Mutating an antibody Fv against a bacterial DUF2200 protein

The target is a DUF2200 domain-containing protein from bacteria.

Target sequence: MNARLFAMRFADLYPAYVNKAEGKGRTRDEVDTIIAYATGVSSEDLHALVEDPESSTTVGEFFDQATLPANAHLITGSVCGVKVQEVDDPTMKKIRILDELIDELAKGKAMEKILR

Starting Fv, with heavy (H:) and light (L:) chains each numbered sequentially: VH: DVQLQESGPSLVKPSQTLSLTCSVTGDSSTIEIVSWIRKFPGNRLEYMGYVSYDGETGYNPSLKSRISITRDTSKNQYYLDLNSVTTEDTATYYCANTFFEYWGQGTLVTVSA VL: DIVLTQSPATLSVTPGNSVSLSCRASQSVISILHWYQQKSHESPRLLIKAIYKLVSGIPSRFSGSGSGTDFTLSINSVETEDFGMYFCQQDNWDFLTFGGGTKLEIK

Modelled complex:
């Protein structure tokens, strides 16, 4: 499953994060802030990527180059039965960390508590 | 501009191994992954698993003990082996590319004594 | 596993009318959701990828929407060529599952 996910265009994955948050009354701006926090990618660079219909950046490429926040070790939890802190693959771990933070957003957690 | 085509037996006996081939023709330079999907009587679709060009595999947990997906890149062929079949494995079997833009025509495999 | 429940199981419509097909996920997880059409004796055909994106060559009368656990495929002004089965499919990189399908048929 990882190879198929890593080959996906990041711009095709991004709507799923926004969709989950907006389904619970949270905003795209909050999602973008969390992505920037979790990956070190500026909101400006993120928008350039996801709004370009010609973008070919893959999920694997995007997360391989991501820089986790200094407090990443404090990000624990489970999404769909997967414990984030137990993920061994470095790239997959970055993806799962973002999944956890977006799940917290969708569950109504305040931004200052998400952005540890 | 990519074509996929399934081939193999249409009838398999219970407890045997079901073996199918997916042949890829046309502009195969964009094929990174080939997946196998099956459609049961009653229109239920089930994802079975994949193999990547470089040999990485991922399998549906419900099939993990019985399934093997392999490839021969020199022939542009991809193989499905499903062991220890029962009548519940009767289905139409498809192969498809990475994001399911291209599917084979499907091949019906009946598992019957 | 994530179960996708499509409703209704069968939808009868007069050509020219508009319809909406529902797909509901059993869990609110981050997932990529796609829609497929399958006519009798044909392979599935991808219509909508990534919830909203119309695939090249698919008529603009098809559109996708939804959020959270609730997703919709809409067909504006159904044409006779649109009758057949419709499936949703989710991919959350650990599990890839299909809905049970909706049969769109002539009323």
């Amino acid at each position: 499953m990882n190879a198929r996910l890593f080959a996906m265009r990041f711009a095709d994955l991004y709507p799923a994060y926004v969709n989950k948050a907006e389904g619970k009354g949270r905003t795209r701006d909050e999602v973008d802030t969390i992505i920037a926090y979790a990956t070190g990618v500026s909101s400006e660079d993120l928008h350039a990527l996801v709004e370009d219909p010609e973008s070919s950046t893959t999920v694997g490429e995007f997360f391989d180059q991501a820089t986790l926040p200094a407090n990443a070790h404090l990000i624990t939890g489970s999404v769909c039965g997967v414990k984030v802190q137990e993920v061994d693959d470095p790239t997959m771990k970055k993806i799962r960390i973002l999944d956890e933070l977006i799940d917290e957003l969708a569950k109504g957690k305040a931004m200052e508590k998400i952005l540890r | 501009d990519v074509q996929l085509q399934e081939s193999g037996p249409s009838l398999v006996k219970p407890s045997q191994t079901l073996s199918l081939t997916c042949s890829v023709t046309g502009d195969s330079s964009t094929i990174e992954i080939v997946s196998w999907i099956r459609k049961f009587p009653g229109n239920r679709l089930e994802y079975m698993g994949y193999v990547s060009y470089d040999g990485e595999t991922g399998y549906n947990p419900s099939l993990k003990s019985r399934i093997s997906i392999t490839r021969d890149t020199s022939k542009n062929q991809y193989y499905l082996d499903l062991n220890s079949v029962t009548t519940e494995d009767t289905a139409t079997y498809y192969c498809a590319n990475t994001f399911f833009e291209y599917w084979g025509q499907g091949t019906l495999v009946t598992v019957s004594a | 596993d994530i179960v996708l429940t499509q409703s209704p199981a069968t939808l009868s419509v007069t050509p020219g009318n508009s319809v909406s097909l529902s797909c509901r996920a059993s869990q609110s997880v981050i997932s990529i959701l796609h829609w497929y059409q399958q006519k009798s004796h044909e392979s599935p055909r991808l219509l909508i990828k990534a919830i909203y994106k119309l695939v090249s060559g698919i008529p603009s009368r098809f559109s996708g929407s939804g959020s959270g656990t609730d997703f919709t495929l809409s067909i504006n002004s159904v044409e006779t060529e649109d009758f057949g089965m419709y499936f949703c499919q989710q991919d959350n990189w650990d599990f890839l599952t299909f809905g049970g399908g909706t049969k769109l048929e002539i009323k």

All structures and binding effects described here come from a prediction model, and none has been measured in a laboratory.

Step 1. What does L:I30H, in CDR-L1, do to the starting design?

Prediction: Affinity falls, so the starting design remains the running best. L:Ile30 nestles among target Ala16, Tyr17, Lys20, Asp99 and Ile102, all in helices, whereas histidine keeps only Asp99. A flat, polar ring probably fits this partly nonpolar patch less well than a branched hydrocarbon.

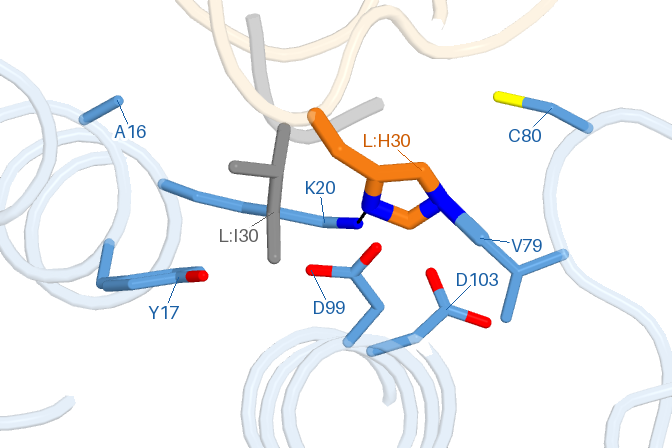
L:I30H, with the old side chain in gray, the new one in orange, and target residues including Ala16, Tyr17, Lys20 and Asp99 in blue. Here and below, any dashes link polar atoms that lie close in one sampled model; the text counts only contacts that most of the models share.

Step 2. How does methionine fare at the same position, as L:I30M?

Prediction: This is a poorer predicted binder than the running best. Although nonpolar, methionine also retains only Asp99 of isoleucine's target partners, and nearby L:Ile32 loses touch with target Leu13. Isoleucine's compact shape seems to matter beyond its hydrophobicity.

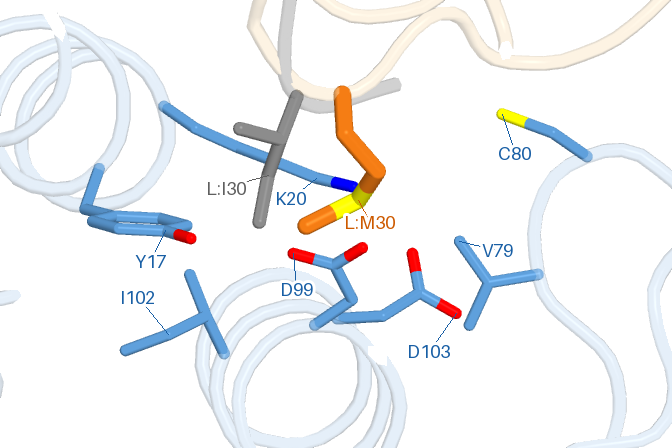
L:I30M with target Tyr17, Lys20, Asp99 and Ile102.

Step 3. What follows from L:N92Y in CDR-L3?

Prediction: Affinity rises, and the variant becomes the running best. L:Asn92 only grazes target Cys80 and Arg96, while tyrosine lies against target Leu5, Leu13 and Asp99 and hydrogen bonds to Asp99. Its neighbor L:Trp93 trades Leu5 and Leu13 for target Val79 and Cys80. The adjacent aromatic rings plausibly cover more nonpolar surface than tryptophan does alone.

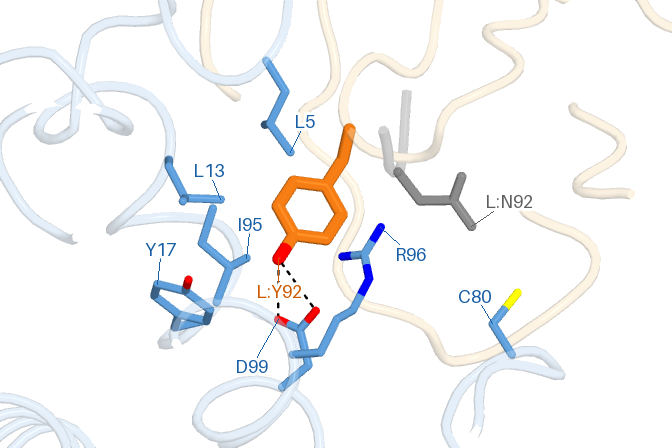
L:N92Y among target Leu5, Leu13, Cys80, Arg96 and Asp99.

Step 4. With L:Tyr92 in place, what is the effect of L:V29Q in CDR-L1?

Prediction: The result is a better predicted binder, and it is carried forward as the running best. Valine and glutamine both rest against Cys80 in a target loop. Glutamine is longer and more polar, but it shows no new interaction, so the contacts leave the gain unexplained.

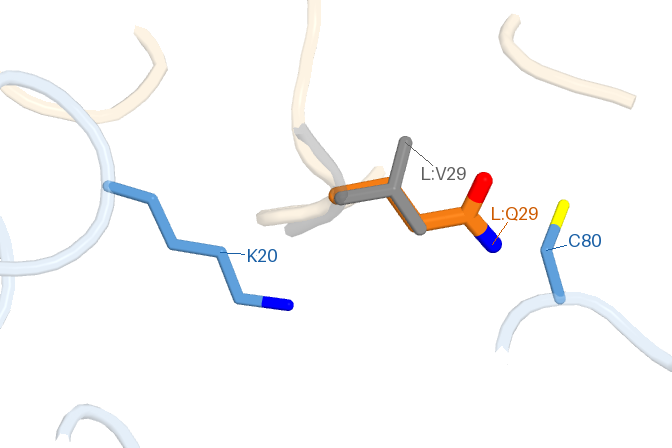
L:V29Q near target Lys20 and Cys80.

Step 5. What happens when L:D91N turns an acid in CDR-L3 into an amide?

Prediction: Affinity falls sharply, and the mutation is dropped. L:Asp91 forms a salt bridge with target Arg4. Asparagine is about the same size but neutral, which suggests that the charge is what counts. The model cannot place this variant reliably on the target, so its contacts are unknown.

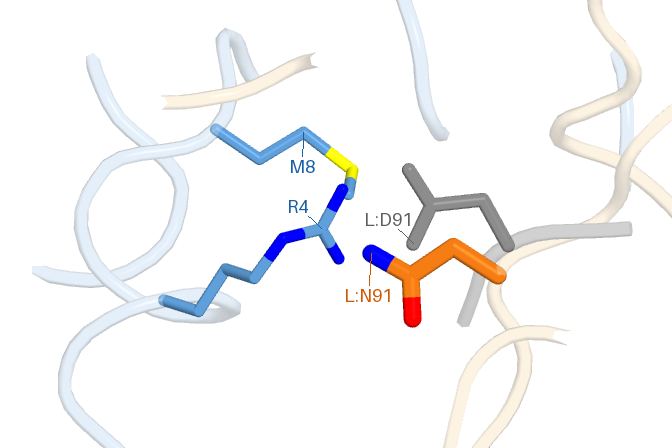
L:D91N laid onto the earlier design's pose, with target Arg4 and Met8.

Step 6. How does the framework mutation L:K49A compare with the running best?

Prediction: It makes a poorer predicted binder. L:Lys49 pairs with target Asp12 in a salt bridge, while also lying near the positive charge of target Arg9. Alanine has no lasting contact with the target, and L:Lys53 loses its hydrogen bond to the backbone of target Ala11. The attraction to Asp12 apparently outweighs any repulsion from Arg9.

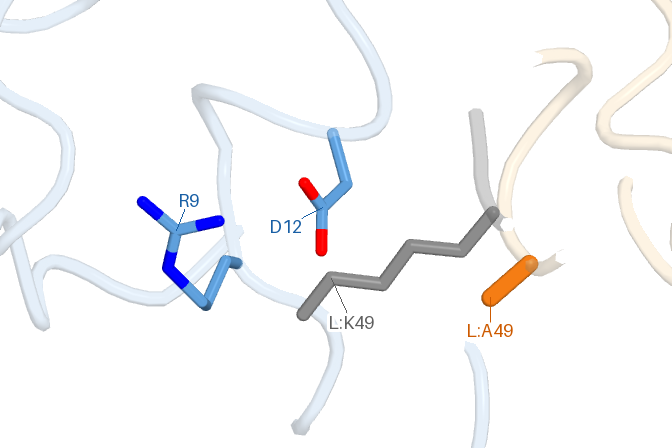
L:K49A beside target Arg9 and Asp12.

Step 7. What does L:I32T do in CDR-L1?

Prediction: Affinity is about unchanged, and the running best keeps isoleucine. L:Ile32 touches target Met8 and Leu13, but the smaller threonine reaches only Met8. Nearby, L:Tyr92 leaves target Leu5 and Leu13 for Cys80, and the backbone of L:Trp93 gains a hydrogen bond to target Asn2. These losses and gains may roughly cancel.

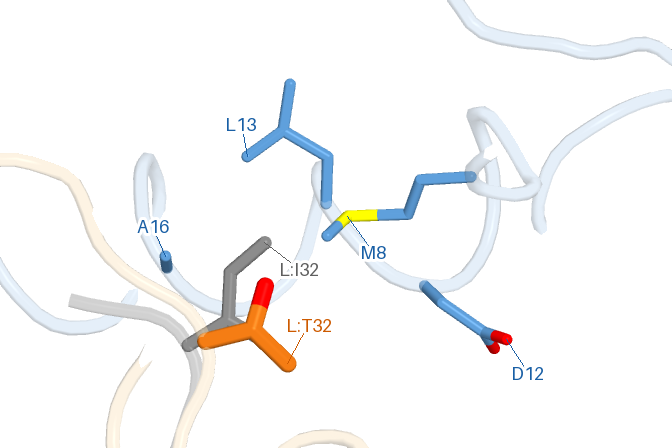
L:I32T with target Met8, Asp12, Leu13 and Ala16.

Step 8. What comes of removing the tyrosine hydroxyl with L:Y92F?

Prediction: The variant is a comparable predicted binder, so tyrosine stays. In the running best, L:Tyr92 hydrogen bonds to target Arg96 and Asp99. Phenylalanine lacks those bonds and sits against target Cys80, while L:Trp93 moves back onto target Leu5 and Leu13. The rings largely swap partners, suggesting that aromatic bulk matters more here than the hydrogen bonds.

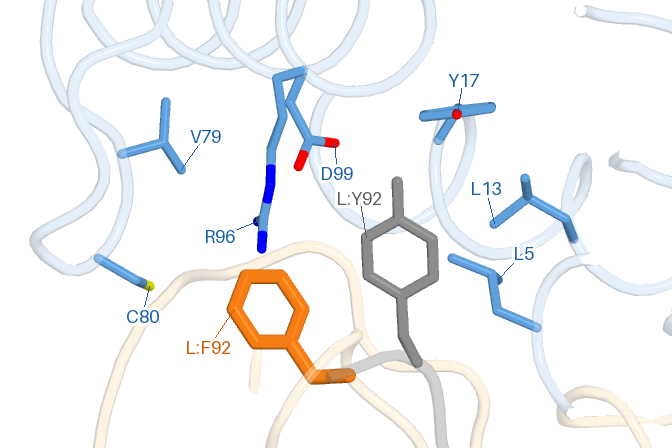
L:Y92F among target Leu5, Leu13, Cys80, Arg96 and Asp99.

Step 9. How does the design respond to L:S31P in CDR-L1?

Prediction: It becomes a far poorer predicted binder. L:Ser31 merely brushes target Ala16, and proline makes no consistent contact, so little is lost directly. Elsewhere, L:Ile30 lets go of target Asp99 and H:Glu56 of target Ala3. Proline restricts the backbone and lacks an amide hydrogen, so it may strain the loop that carries L:Ile30 and L:Ile32.

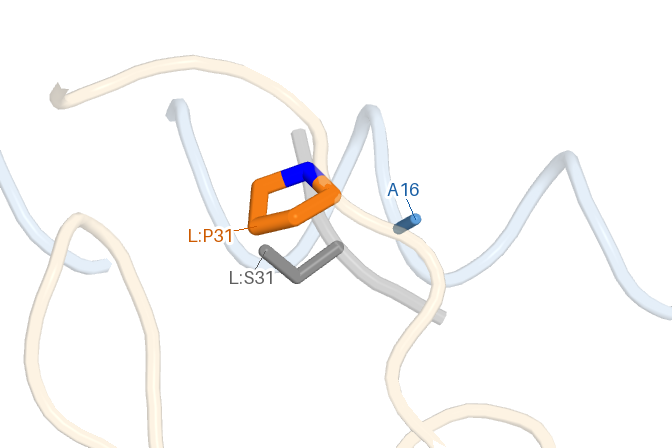
L:S31P next to target Ala16.

Step 10. On the heavy chain, what is the effect of H:T57S in CDR-H2?

Prediction: Affinity holds roughly level, and the running best stands. Neither threonine nor serine stays in contact with the target, so the deleted methyl group probably has no role at the interface.

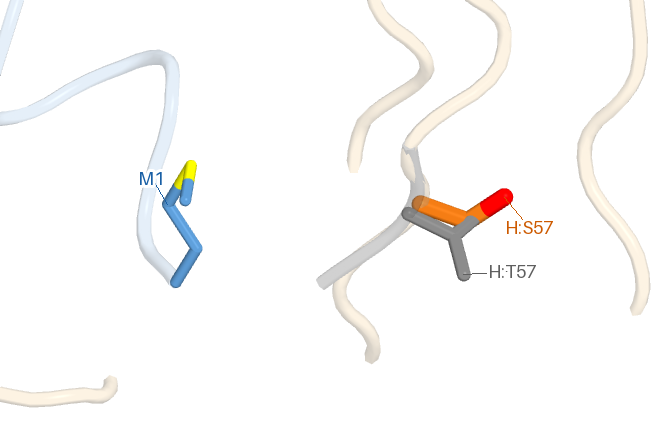
H:T57S with target Met1.

Step 11. And what about histidine there, as H:T57H?

Prediction: This variant is about as good a predicted binder as the running best and is not adopted. Despite its larger ring, histidine engages the target no more than threonine does. The position appears to lie outside the binding surface.

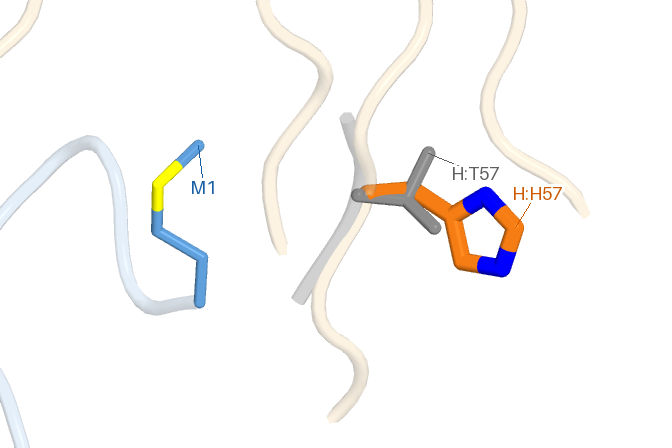
H:T57H with target Met1.

Step 12. What does L:S28G bring to CDR-L1?

Prediction: Affinity falls. The backbone of L:Ser28 hydrogen bonds to target Lys20, whereas glycine loses that bond and only skims target Cys80. L:Gln29 also comes away from Cys80. Because the lost bond belongs to the backbone, the likely cause is indirect, with flexible glycine letting the loop settle differently.

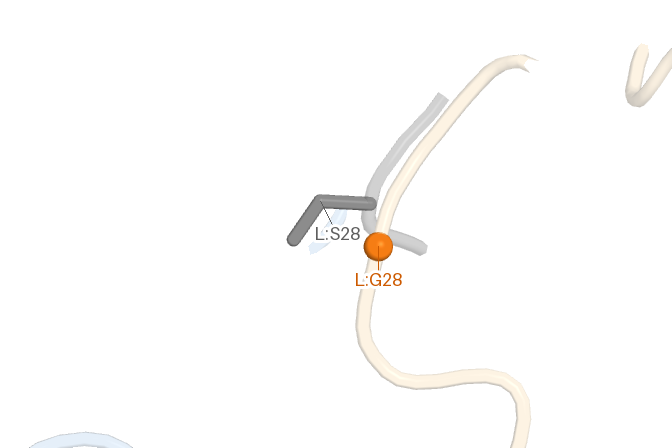
L:S28G with the old binder laid onto the new pose and no target residue near enough to draw.

Step 13. What happens when H:E56D shortens an acidic side chain in CDR-H2?

Prediction: There is little change in predicted affinity, and glutamate is retained. H:Glu56 lies along target Met1, Asn2 and Ala3 and hydrogen bonds to the Ala3 backbone. Aspartate gives up Asn2 but keeps that bond and adds another to the Met1 backbone. Either acid seems able to engage the start of the target chain.

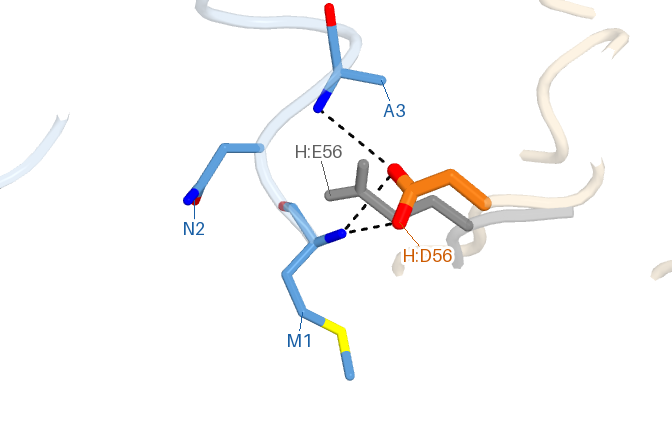
H:E56D alongside target Met1, Asn2 and Ala3.

Step 14. How does L:L96R in CDR-L3 turn out?

Prediction: It gives a much poorer predicted binder. L:Leu96 rests against target Arg4. With arginine, the Fv docks differently, and the new residue hydrogen bonds to the backbone of target Gly108, close to the like charge of target Arg26. A positive charge in the original site would probably repel Arg4 and compete with it for L:Asp91.

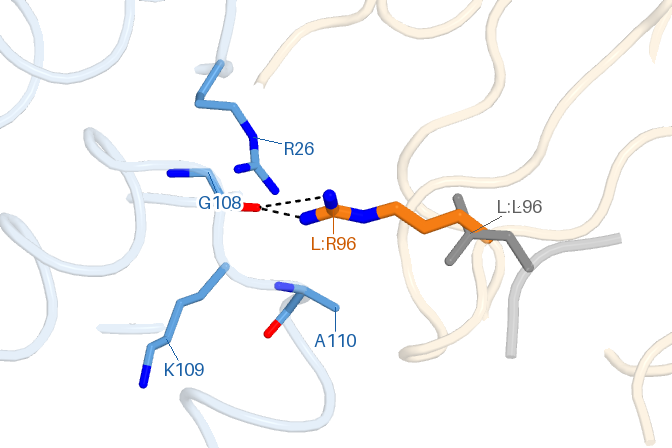
L:L96R with the old binder laid onto the new pose, showing target Arg26, Gly108, Lys109 and Ala110.

Step 15. Back in the framework, what does L:K49L do?

Prediction: Affinity falls relative to the running best. Leucine makes only glancing contact with target Asp12 in place of lysine's salt bridge, and L:Lys53 again loses its bond to target Ala11. Since small and large nonpolar replacements both cost predicted affinity, lysine's charge is the likely asset.

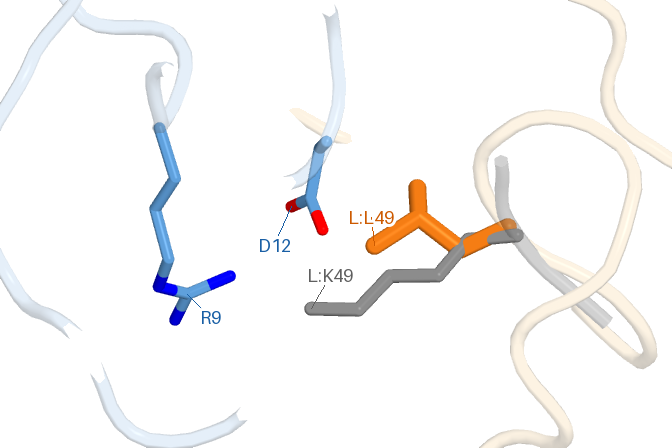
L:K49L beside target Arg9 and Asp12.

Step 16. What results from placing an acid in CDR-L3 with L:Y92D?

Prediction: The design is a poorer predicted binder. Aspartate holds none of tyrosine's contacts with target Leu5, Leu13, Arg96 and Asp99, and it forms no salt bridge with Arg96. It is probably too short and polar for the leucines, and Asp99 may repel it. This fits the preference for an aromatic ring suggested by steps 3 and 8.

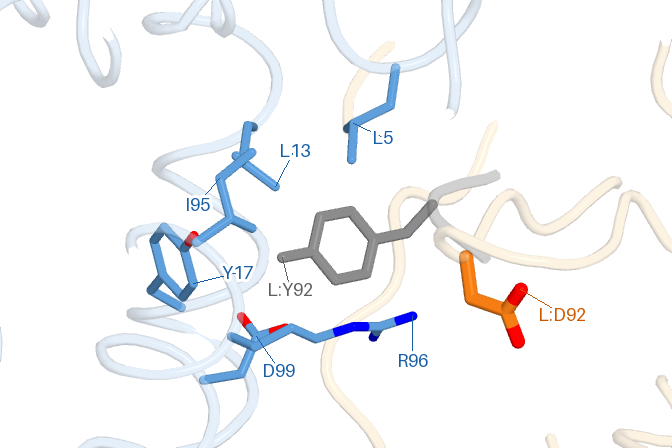
L:Y92D among target Leu5, Leu13, Arg96 and Asp99.

Step 17. How does an aromatic ring fare in CDR-L1, as L:I32F?

Prediction: Affinity falls steeply. Phenylalanine keeps isoleucine's contacts with target Met8 and Leu13 and adds Leu5, but L:Ile30 parts from target Ala16 and H:Glu56 from target Ala3. As the smaller threonine is tolerated, the ring may be crowding the interface, though the contacts alone do not account for so large a loss.

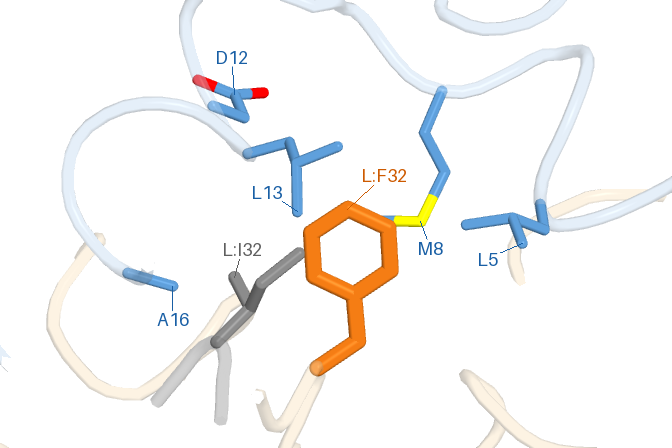
L:I32F with target Leu5, Met8, Leu13 and Ala16.

Step 18. What is the effect of H:S35G in CDR-H1?

Prediction: Affinity stays much the same, and the running best is kept. H:Ser35 is only just within reach of target Arg4, and glycine has no persistent contact. So marginal an interaction presumably contributes little.

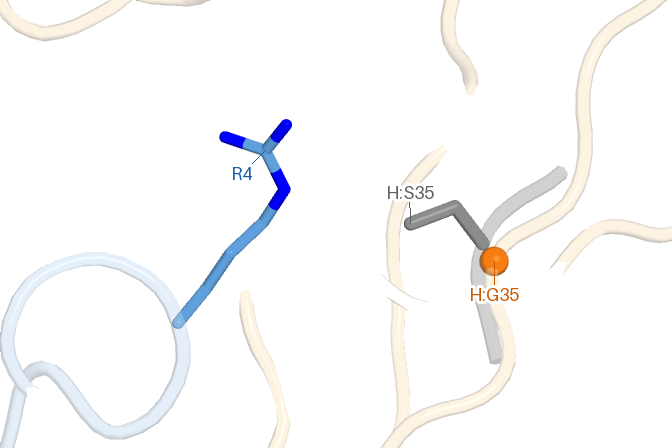
H:S35G near target Arg4.

The overall best design carries L:V29Q/N92Y with an unchanged heavy chain. It is a far better predicted binder than the starting Fv, and the model is confident about its interface.

Final sequence: VH: DVQLQESGPSLVKPSQTLSLTCSVTGDSSTIEIVSWIRKFPGNRLEYMGYVSYDGETGYNPSLKSRISITRDTSKNQYYLDLNSVTTEDTATYYCANTFFEYWGQGTLVTVSA VL: DIVLTQSPATLSVTPGNSVSLSCRASQSQISILHWYQQKSHESPRLLIKAIYKLVSGIPSRFSGSGSGTDFTLSINSVETEDFGMYFCQQDYWDFLTFGGGTKLEIK

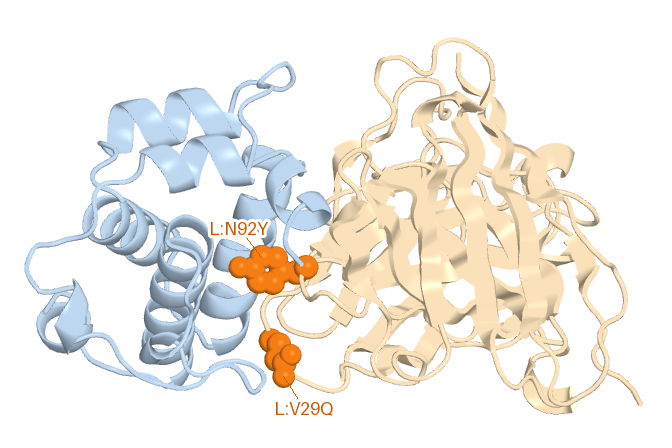
The whole final complex, with the target in pale blue, the binder in pale orange and the side chains of L:V29Q/N92Y as orange spheres.

The predictions favor a binder that meets this target mainly through its light chain, with charges matched. They call for an acid at L:91 facing target Arg4 and a lysine at L:49 facing target Asp12, which L:Lys53 also engages. On the nonpolar surface, they prefer isoleucine at L:30 against target Ala16, Tyr17 and Ile102, and a modest side chain, isoleucine or threonine, at L:32 against target Met8. Tyrosine or phenylalanine suits L:92, where it shares target Leu5, Leu13 and Cys80 with L:Trp93. Glutamine is favored over valine at L:29, for reasons the contacts do not reveal.

The heavy chain covers the target's first residues, with H:Ile33 on Ala3 and Arg4 and H:Phe99 on Ala7 and Met8, although neither position is varied here. Either acid serves at H:56, and the mutations tried at H:35 and H:57 make little difference.

The predictions weigh most heavily against neutralizing L:Asp91, putting arginine at L:96, introducing proline at L:31 or placing a bulky ring at L:32. They also disfavor glycine at L:28, histidine or methionine at L:30, nonpolar replacements for L:Lys49 and aspartate at L:92.